User: What is the target, and where is its binding site?

Expert: It is the XisI protein from the Terrabacteria group. The site is mostly helical, with a neighboring strand and loop.

User: Here are the sequences.

Target: MDKLERYREYVQEFLVTQGSYKPSYGDVEVEQVFDTVRDHYQIVHVGWENKQRVYGCSIHIDIKDEKIWIQWNSTEIDIASELVSMGVPKQDIVIGFHSPFKRQFTDYAVG

Starting nanobody: QWQLVESGGGLVQAGGSLRLSCTASGFTVSTKLMGWYRQTAGNEREWVAFISRSGSTRYADSVKGRFTISRDNAKNTVYLQMNSLKPEDTAVYYCAAVEITNSRAEYYWGQGTPVTVSS

Predicted structure:
């Protein structure tokens, strides 16, 4: 299995775990939305809570340039640490929600 | 129709061991991401362990080093070996099968098997 296929499996398996950790409250569903053609991967919350429409993305991960980009994370989970524990080298992880300047002060890749 | 049947739960003293089984019908366990979750009353269902289609295993931090997930393809069964059990491990344990496609994940659950760990 090549590196890109491994990273797709790692990201999808990670997001399956995270979707299960955050079960729905009220009538809210936690959905995995995958696009393995363009390598976009999301967790989306959708439903109803006390007559309020609920819709939002809690995690967005891209795979591009043979690196895993953490583009959005509104959860308490350290996604980069989890990917490292699965076997992803730190230099293949980009904290995409940080500016390029801020990325210089992490152990992860700048881009 | 996909079905998952858990067994092996029960009462066990702290420090003891227990082995849960999950037998699948309607699909082959090696073609799915298989796992175990647990739930205490009034709380969310918590991920415990996964075994991937390739056989790689992952564990929640709270059970790492004490629990082992394994798979027997000939019996179409997934196991959770639970060692060094603690009262905090008391929960209903659910087997899960997850079908991962190019566009989504679909979860299938067993009915659960209760585990009680006495102090």
């Amino acid at each position: 299995m090549d590196k890109l296929e491994r990273y797709r499996e790692y990201v999808q398996e990670f997001l399956v775990t995270q979707g299960s950790y955050k079960p729905s409250y009220g009538d809210v569903e936690v959905e995995q939305v995958f696009d393995t053609v363009r390598d976009h991967y999301q967790i989306v919350h959708v439903g109803w809570e006390n007559k309020q429409r609920v819709y939002g993305c809690s995690i967005h991960i891209d795979i591009k340039d043979e690196k895993i980009w953490i583009q959005w994370n509104s959860t308490e989970i350290d996604i980069a640490s989890e990917l490292v524990s699965m076997g992803v080298p730190k230099q293949d992880i980009v904290i995409g929600f940080h500016s390029p300047f801020k990325r210089q002060f992490t152990d992860y890749a700048v881009g | 129709q996909w079905q998952l049947v858990e067994s092996g739960g029960g009462l066990v003293q702290a420090g003891g061991s227990l082995r849960l089984s999950c037998t699948a019908s309607g699909f082959t366990v090696s073609t799915k991401l298989m796992g175990w979750y647990r739930q205490t009353a009034g709380n969310e269902r918590e991920w415990v362990a996964f075994i991937s289609r390739s056989g790689s295993t992952r564990y929640a931090d709270s059970v790492k080093g004490r629990f082992t997930i394994s798979r027997d393809n000939a019996k179409n069964t997934v196991y959770l070996q639970m060692n060094s059990l603690k009262p905090e491990d008391t929960a209903v344990y659910y087997c899960a099968a997850v079908e991962i496609t190019n566009s989504r994940a679909e979860y299938y659950w067993g009915q659960g098997t209760p585990v009680t760990v006495s102090s």

How do they fit together?

Expert: All structures and binding effects here are predicted by computation, not measured in a laboratory. Numbering is sequential along each chain, not an antibody scheme. The binder's CDR1, CDR2 and framework cover the target helix around Val16 and Thr17, while CDR3 extends to target Phe34 and Thr36. Each candidate adds mutations to the incumbent, the best binder so far, and is compared with it.

User: What do S103G and Y107L do?

Expert: They are predicted to destabilize the complex greatly. Binder Ser103 makes a backbone hydrogen bond with target Phe34, and binder Tyr107 hydrogen-bonds to target Val16, Ser20 and Gln32. Leucine's side chain cannot form such bonds, which may matter, but the candidate has no reliable pose to inspect.

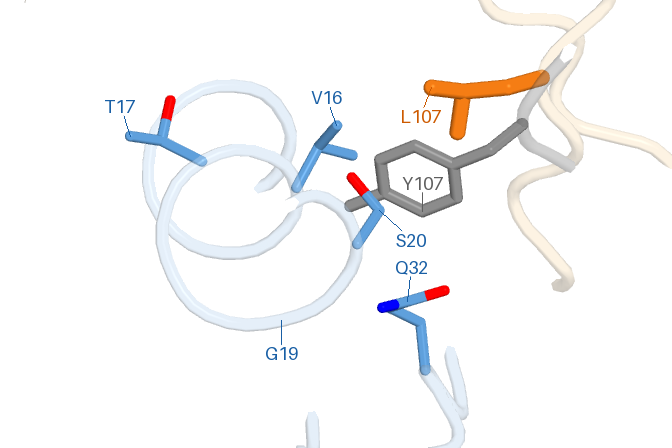
Y107L is shown with the old side chain gray, the new one orange, and target residues including Val16, Ser20 and Gln32 blue. Throughout, dashed lines are the polar contacts of just the one model drawn; a bond that most other predictions lack is treated as absent in the text.

User: What about S52H with Y107I?

Expert: This pair is predicted to be severely damaging. Binder Ser52 only grazes target Glu13, so losing the tyrosine's hydrogen bonds is a plausible cause. However, the new arrangement is uncertain, and histidine could contribute.

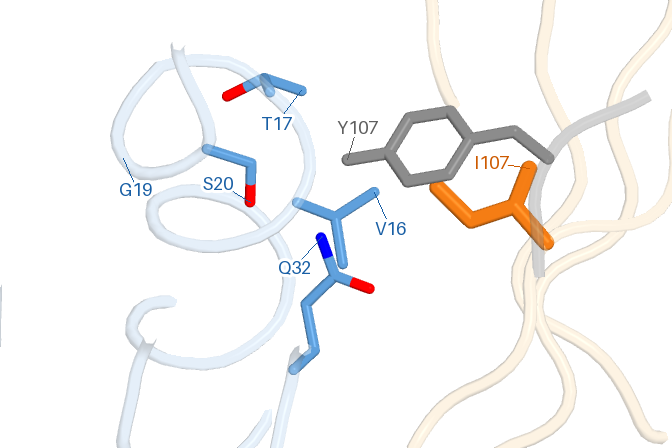
Y107I is shown near target Val16, Ser20 and Gln32.

User: And T101H, N102S and S103L?

Expert: Strong destabilization is predicted. The original residues use their backbones to bond with target Gln12, Thr36 and Phe34, respectively. The candidate cannot be placed reliably, perhaps because the loop changes shape.

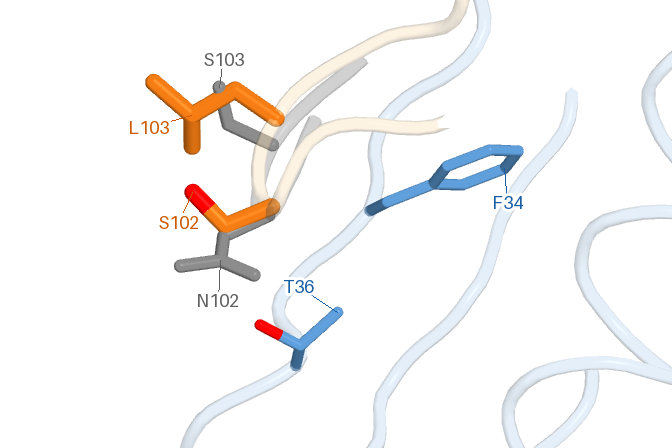
N102S and S103L appear beside target Phe34 and Thr36.

User: How do K32Y and E106D fare?

Expert: They are predicted to be very damaging, leaving no dependable binding geometry. Neither original residue touches the target consistently, so contacts do not explain this.

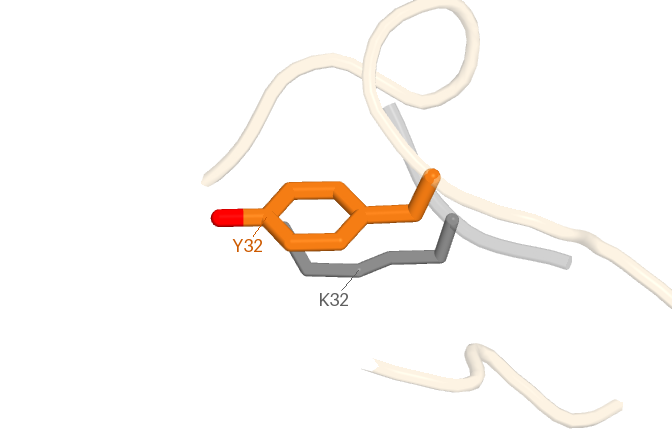
K32Y is shown with no target residue close enough to draw.

User: What happens with L33Y, I100V and N102T?

Expert: They are predicted to destabilize the complex. Binder positions 33 and 100 both lose contact with target Val16, and position 102 keeps only its backbone bond to target Thr36. Binder Tyr37 gains a hydrogen bond to target Val16, while binder Thr101 loses its bond to target Gln12. Poorer nonpolar packing may be part of the cost.

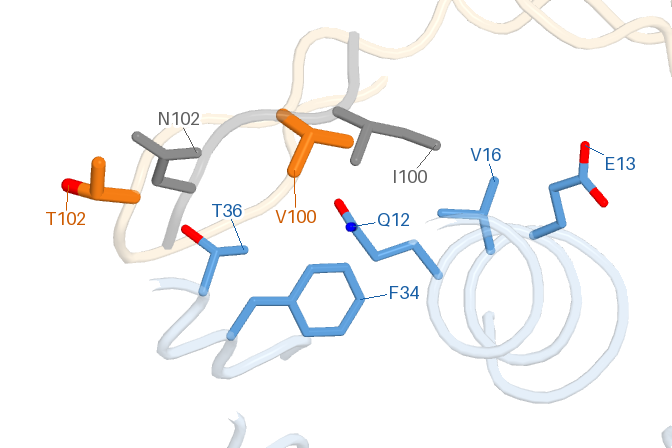
I100V and N102T are shown with target Gln12, Val16, Phe34 and Thr36.

User: And S52Y with S54V?

Expert: This candidate is predicted to stabilize the complex and becomes the incumbent. Where serine only brushed target Glu13, binder Tyr52 lies against target Glu13, Thr17 and Met86 and hydrogen-bonds to Thr17. Binder position 54, previously without a steady partner, now meets target Tyr10. Added nonpolar surface probably helps, though neither mutation can be credited alone.

The binder also shifts. Its Ser56 gains a hydrogen bond to the backbone of target Ser85, its Arg58 moves from target Met86 to Thr17, and its Asp61 no longer sits near the like charge of target Glu82.

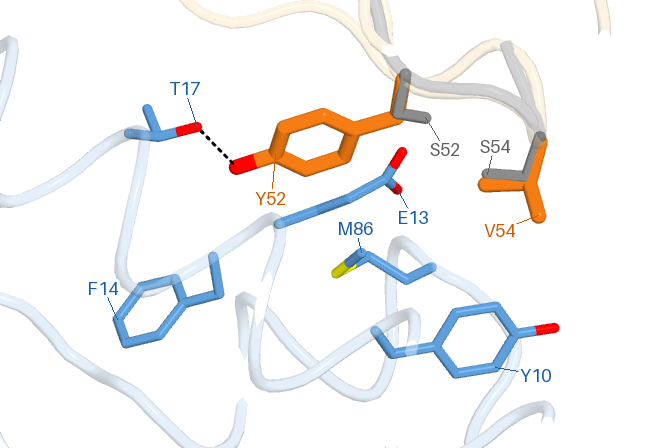
S52Y and S54V are shown with target Tyr10, Glu13, Thr17 and Met86, the old binder laid onto the new pose.

User: What about R53H and S103N?

Expert: They are predicted to be highly damaging. In the incumbent, binder Arg53 forms salt bridges with target Glu9 and Glu13. Histidine hydrogen-bonds to both but is usually neutral, so it probably suits this acidic patch less well. Meanwhile, binder position 103 trades a hydrogen bond to target Phe34 for one to Thr36.

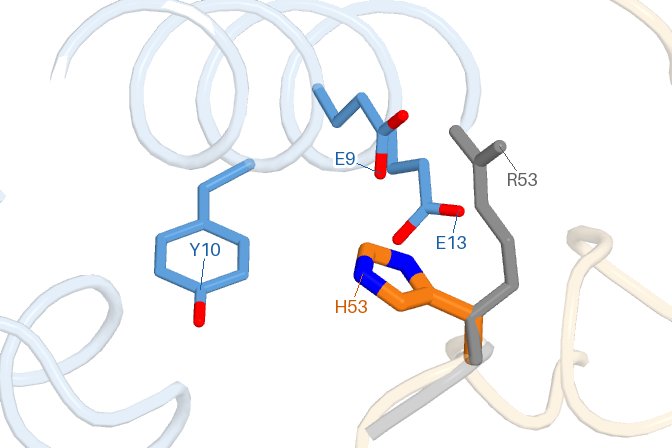
R53H is shown with target Glu9, Tyr10 and Glu13.

User: How do Y52H and R53Q compare?

Expert: They are predicted to destabilize the complex sharply. No trustworthy pose emerges, but histidine offers less surface than tyrosine for target Thr17 and Met86, and neutral glutamine cannot reproduce arginine's salt bridges.

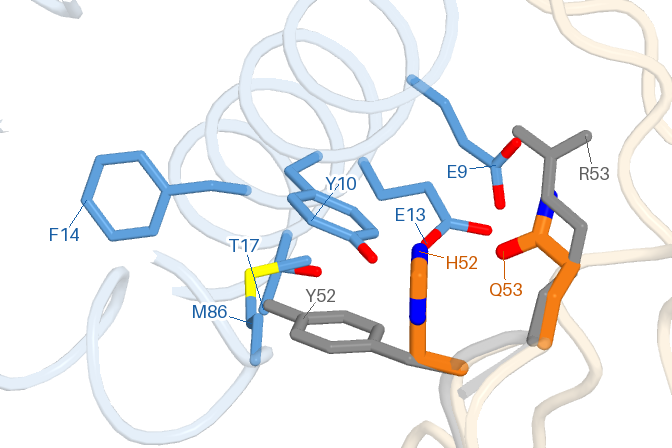
Y52H and R53Q are laid onto the earlier design's pose near target Glu9, Glu13, Thr17 and Met86.

User: And L33P with Y52L?

Expert: Severe damage is predicted, with the binder's placement unresolved. Binder Leu33 rests against target Val16, and proline may distort the backbone there. Leucine at binder position 52 lacks tyrosine's ring and the hydroxyl available for bonding to target Thr17.

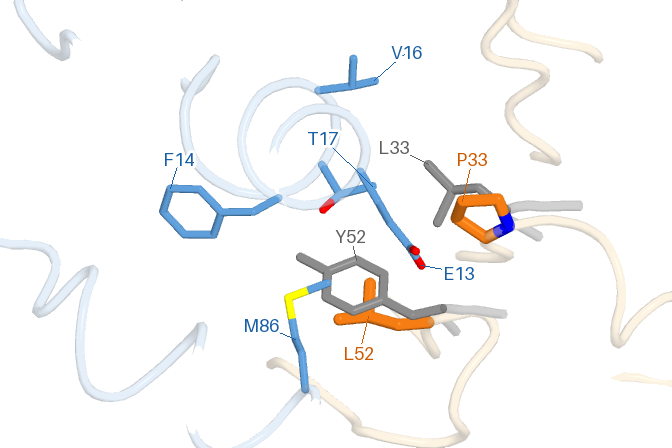
Y52L and L33P appear with target Glu13, Val16, Thr17 and Met86.

User: What do F50E and Y59F do?

Expert: They are predicted to destabilize the complex greatly. Binder Phe50 covers target Val16, Thr17 and Ser20, whereas binder Tyr59 has no lasting contact. Burying a negative charge there could be costly, although the new contacts cannot be established.

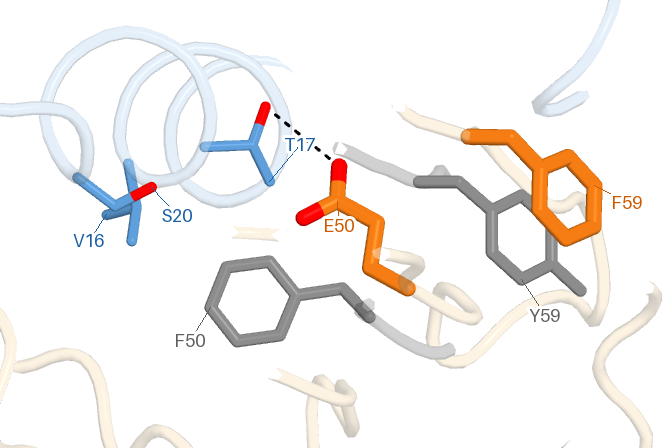
F50E and Y59F are shown with target Val16, Thr17 and Ser20.

User: What about K32Y, Y52S and V54S?

Expert: The combination is predicted to be very damaging and yields no credible pose. It removes the side chains that reach target Tyr10, Thr17 and Met86. This candidate is also simply the starting binder plus K32Y, suggesting that this tyrosine is harmful in itself.

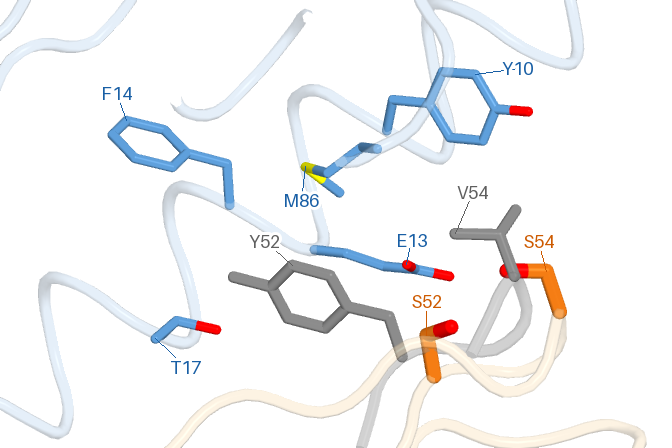
Y52S and V54S appear beside target Tyr10, Glu13, Thr17 and Met86.

User: And F50I, R58Q and I100L?

Expert: A large destabilization is predicted. Binder Arg58 forms a salt bridge with target Glu82 and a hydrogen bond with Ser85, and glutamine removes its charge. The other mutations reshape side chains lying against target Val16. Any of these could contribute, and the candidate's orientation is uncertain.

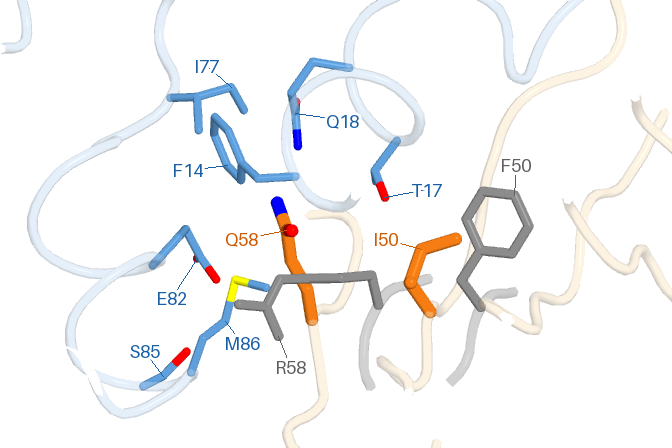
R58Q and F50I are shown with target Thr17, Glu82, Ser85 and Met86.

User: How do K32Y and E106Y fare?

Expert: They are predicted to be damaging. Neither position contacts the target steadily, before or after. Binder Tyr37 loses its hydrogen bond to target Ser20, so the effect may be indirect.

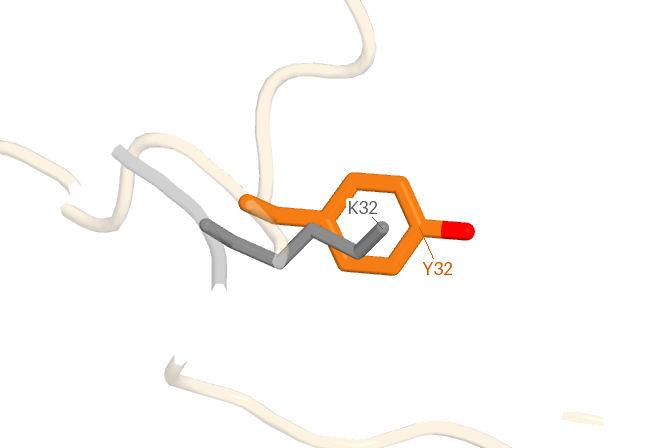
K32Y appears with no target residue near enough to be drawn.

User: What happens with K32L, E99K and S103G?

Expert: They are predicted to be advantageous, and all three pass into the new incumbent. Binder Ser103 touched target Phe34 and bonded to its backbone, whereas glycine uses its own backbone to bond with target Gln12. Binder Leu33 also regains contact with target Glu13. Glycine may let the loop settle differently, but binder positions 32 and 99 could contribute despite having no steady contacts.

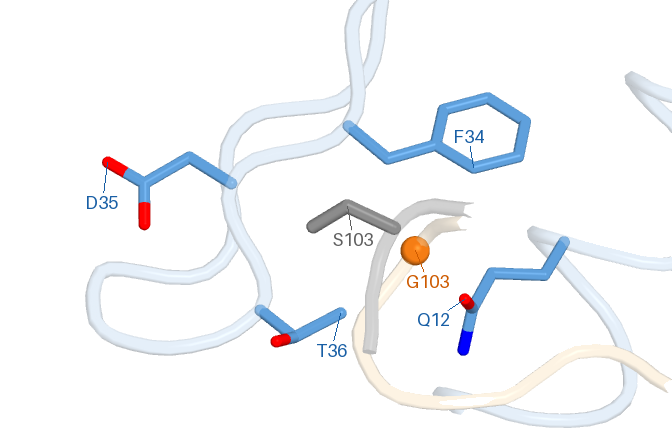
S103G is shown with target Gln12, Phe34 and Thr36.

User: And R53L with N102Y?

Expert: These are predicted to be severely damaging, with no convincing bound arrangement. Leucine cannot form salt bridges with target Glu9 and Glu13. Binder Asn102 only skims target Thr36 in this incumbent, so the lost charge seems the likelier cause, though tyrosine's bulk may matter.

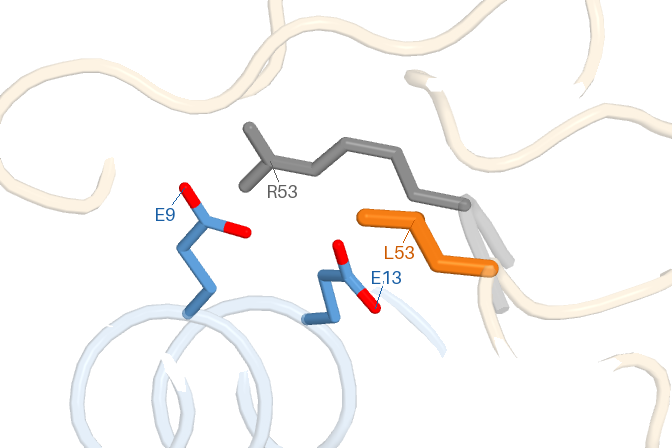
R53L appears beside target Glu9 and Glu13.

User: What about S56A and A105V?

Expert: The pair is predicted to stabilize the complex and is carried forward. Binder position 56 exchanges its hydrogen bond to target Ser85 for contact with Met86. Binder Val105 sits against target Val16, which alanine scarcely reached, and binder Val54 now also touches target Met86. Better hydrophobic coverage plausibly outweighs the lost bond.

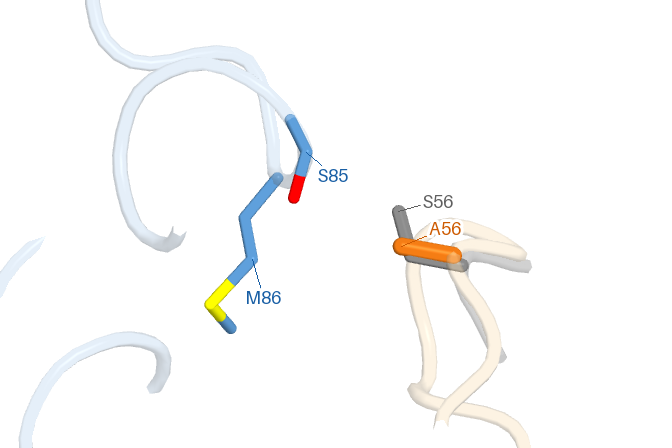
S56A is shown with target Ser85 and Met86.

User: Which design is best overall?

Expert: It is the one carrying K32L, S52Y, S54V, S56A, E99K, S103G and A105V. Together these are predicted to stabilize the complex greatly relative to the start, with a confidently modelled interface.

Final nanobody: QWQLVESGGGLVQAGGSLRLSCTASGFTVSTLLMGWYRQTAGNEREWVAFIYRVGATRYADSVKGRFTISRDNAKNTVYLQMNSLKPEDTAVYYCAAVKITNGRVEYYWGQGTPVTVSS

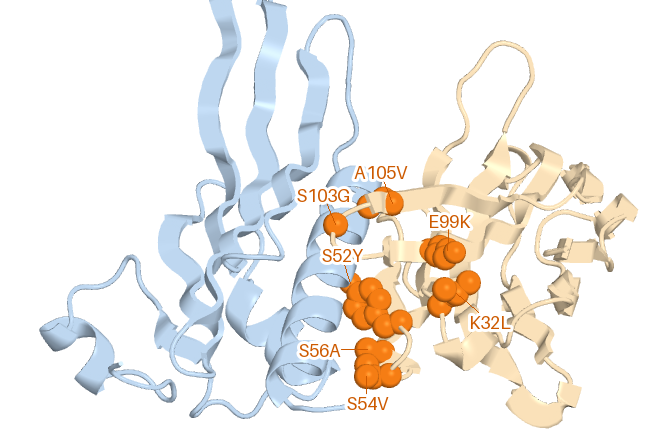
The whole final complex is shown with the target pale blue, the binder pale orange, and side chains that differ from the start as orange spheres.

User: What does this target want from a binder?

Expert: The predictions favor a nonpolar center flanked by positive charges, much of it supplied by CDR2. Binder Tyr52 provides a ring and a hydrogen bond at target Thr17, while the small nonpolar Val54 and Ala56 cover the target's Tyr10 and Met86 patch. Binder Arg53 pairs with target Glu9 and Glu13, and binder Arg58 with target Glu82.

Along the helix, the binder's aromatic Trp47 and Phe50 meet target Thr17, its aliphatic Leu33 and Val105 meet target Val16, and its Tyr37 and Asp61 hydrogen-bond to target Ser20 and Tyr21. Binder Ile100 and Gly103 engage target Gln12.

The predictions disfavor removing either arginine, shrinking binder Tyr52, replacing binder Leu33, Phe50 or Ile100, and placing tyrosine at binder position 32. Replacing binder Tyr107 also fares badly in the starting design, although it is not among the final contacts. Most of these cautions come from combined mutations, so the blame on any one position remains an inference.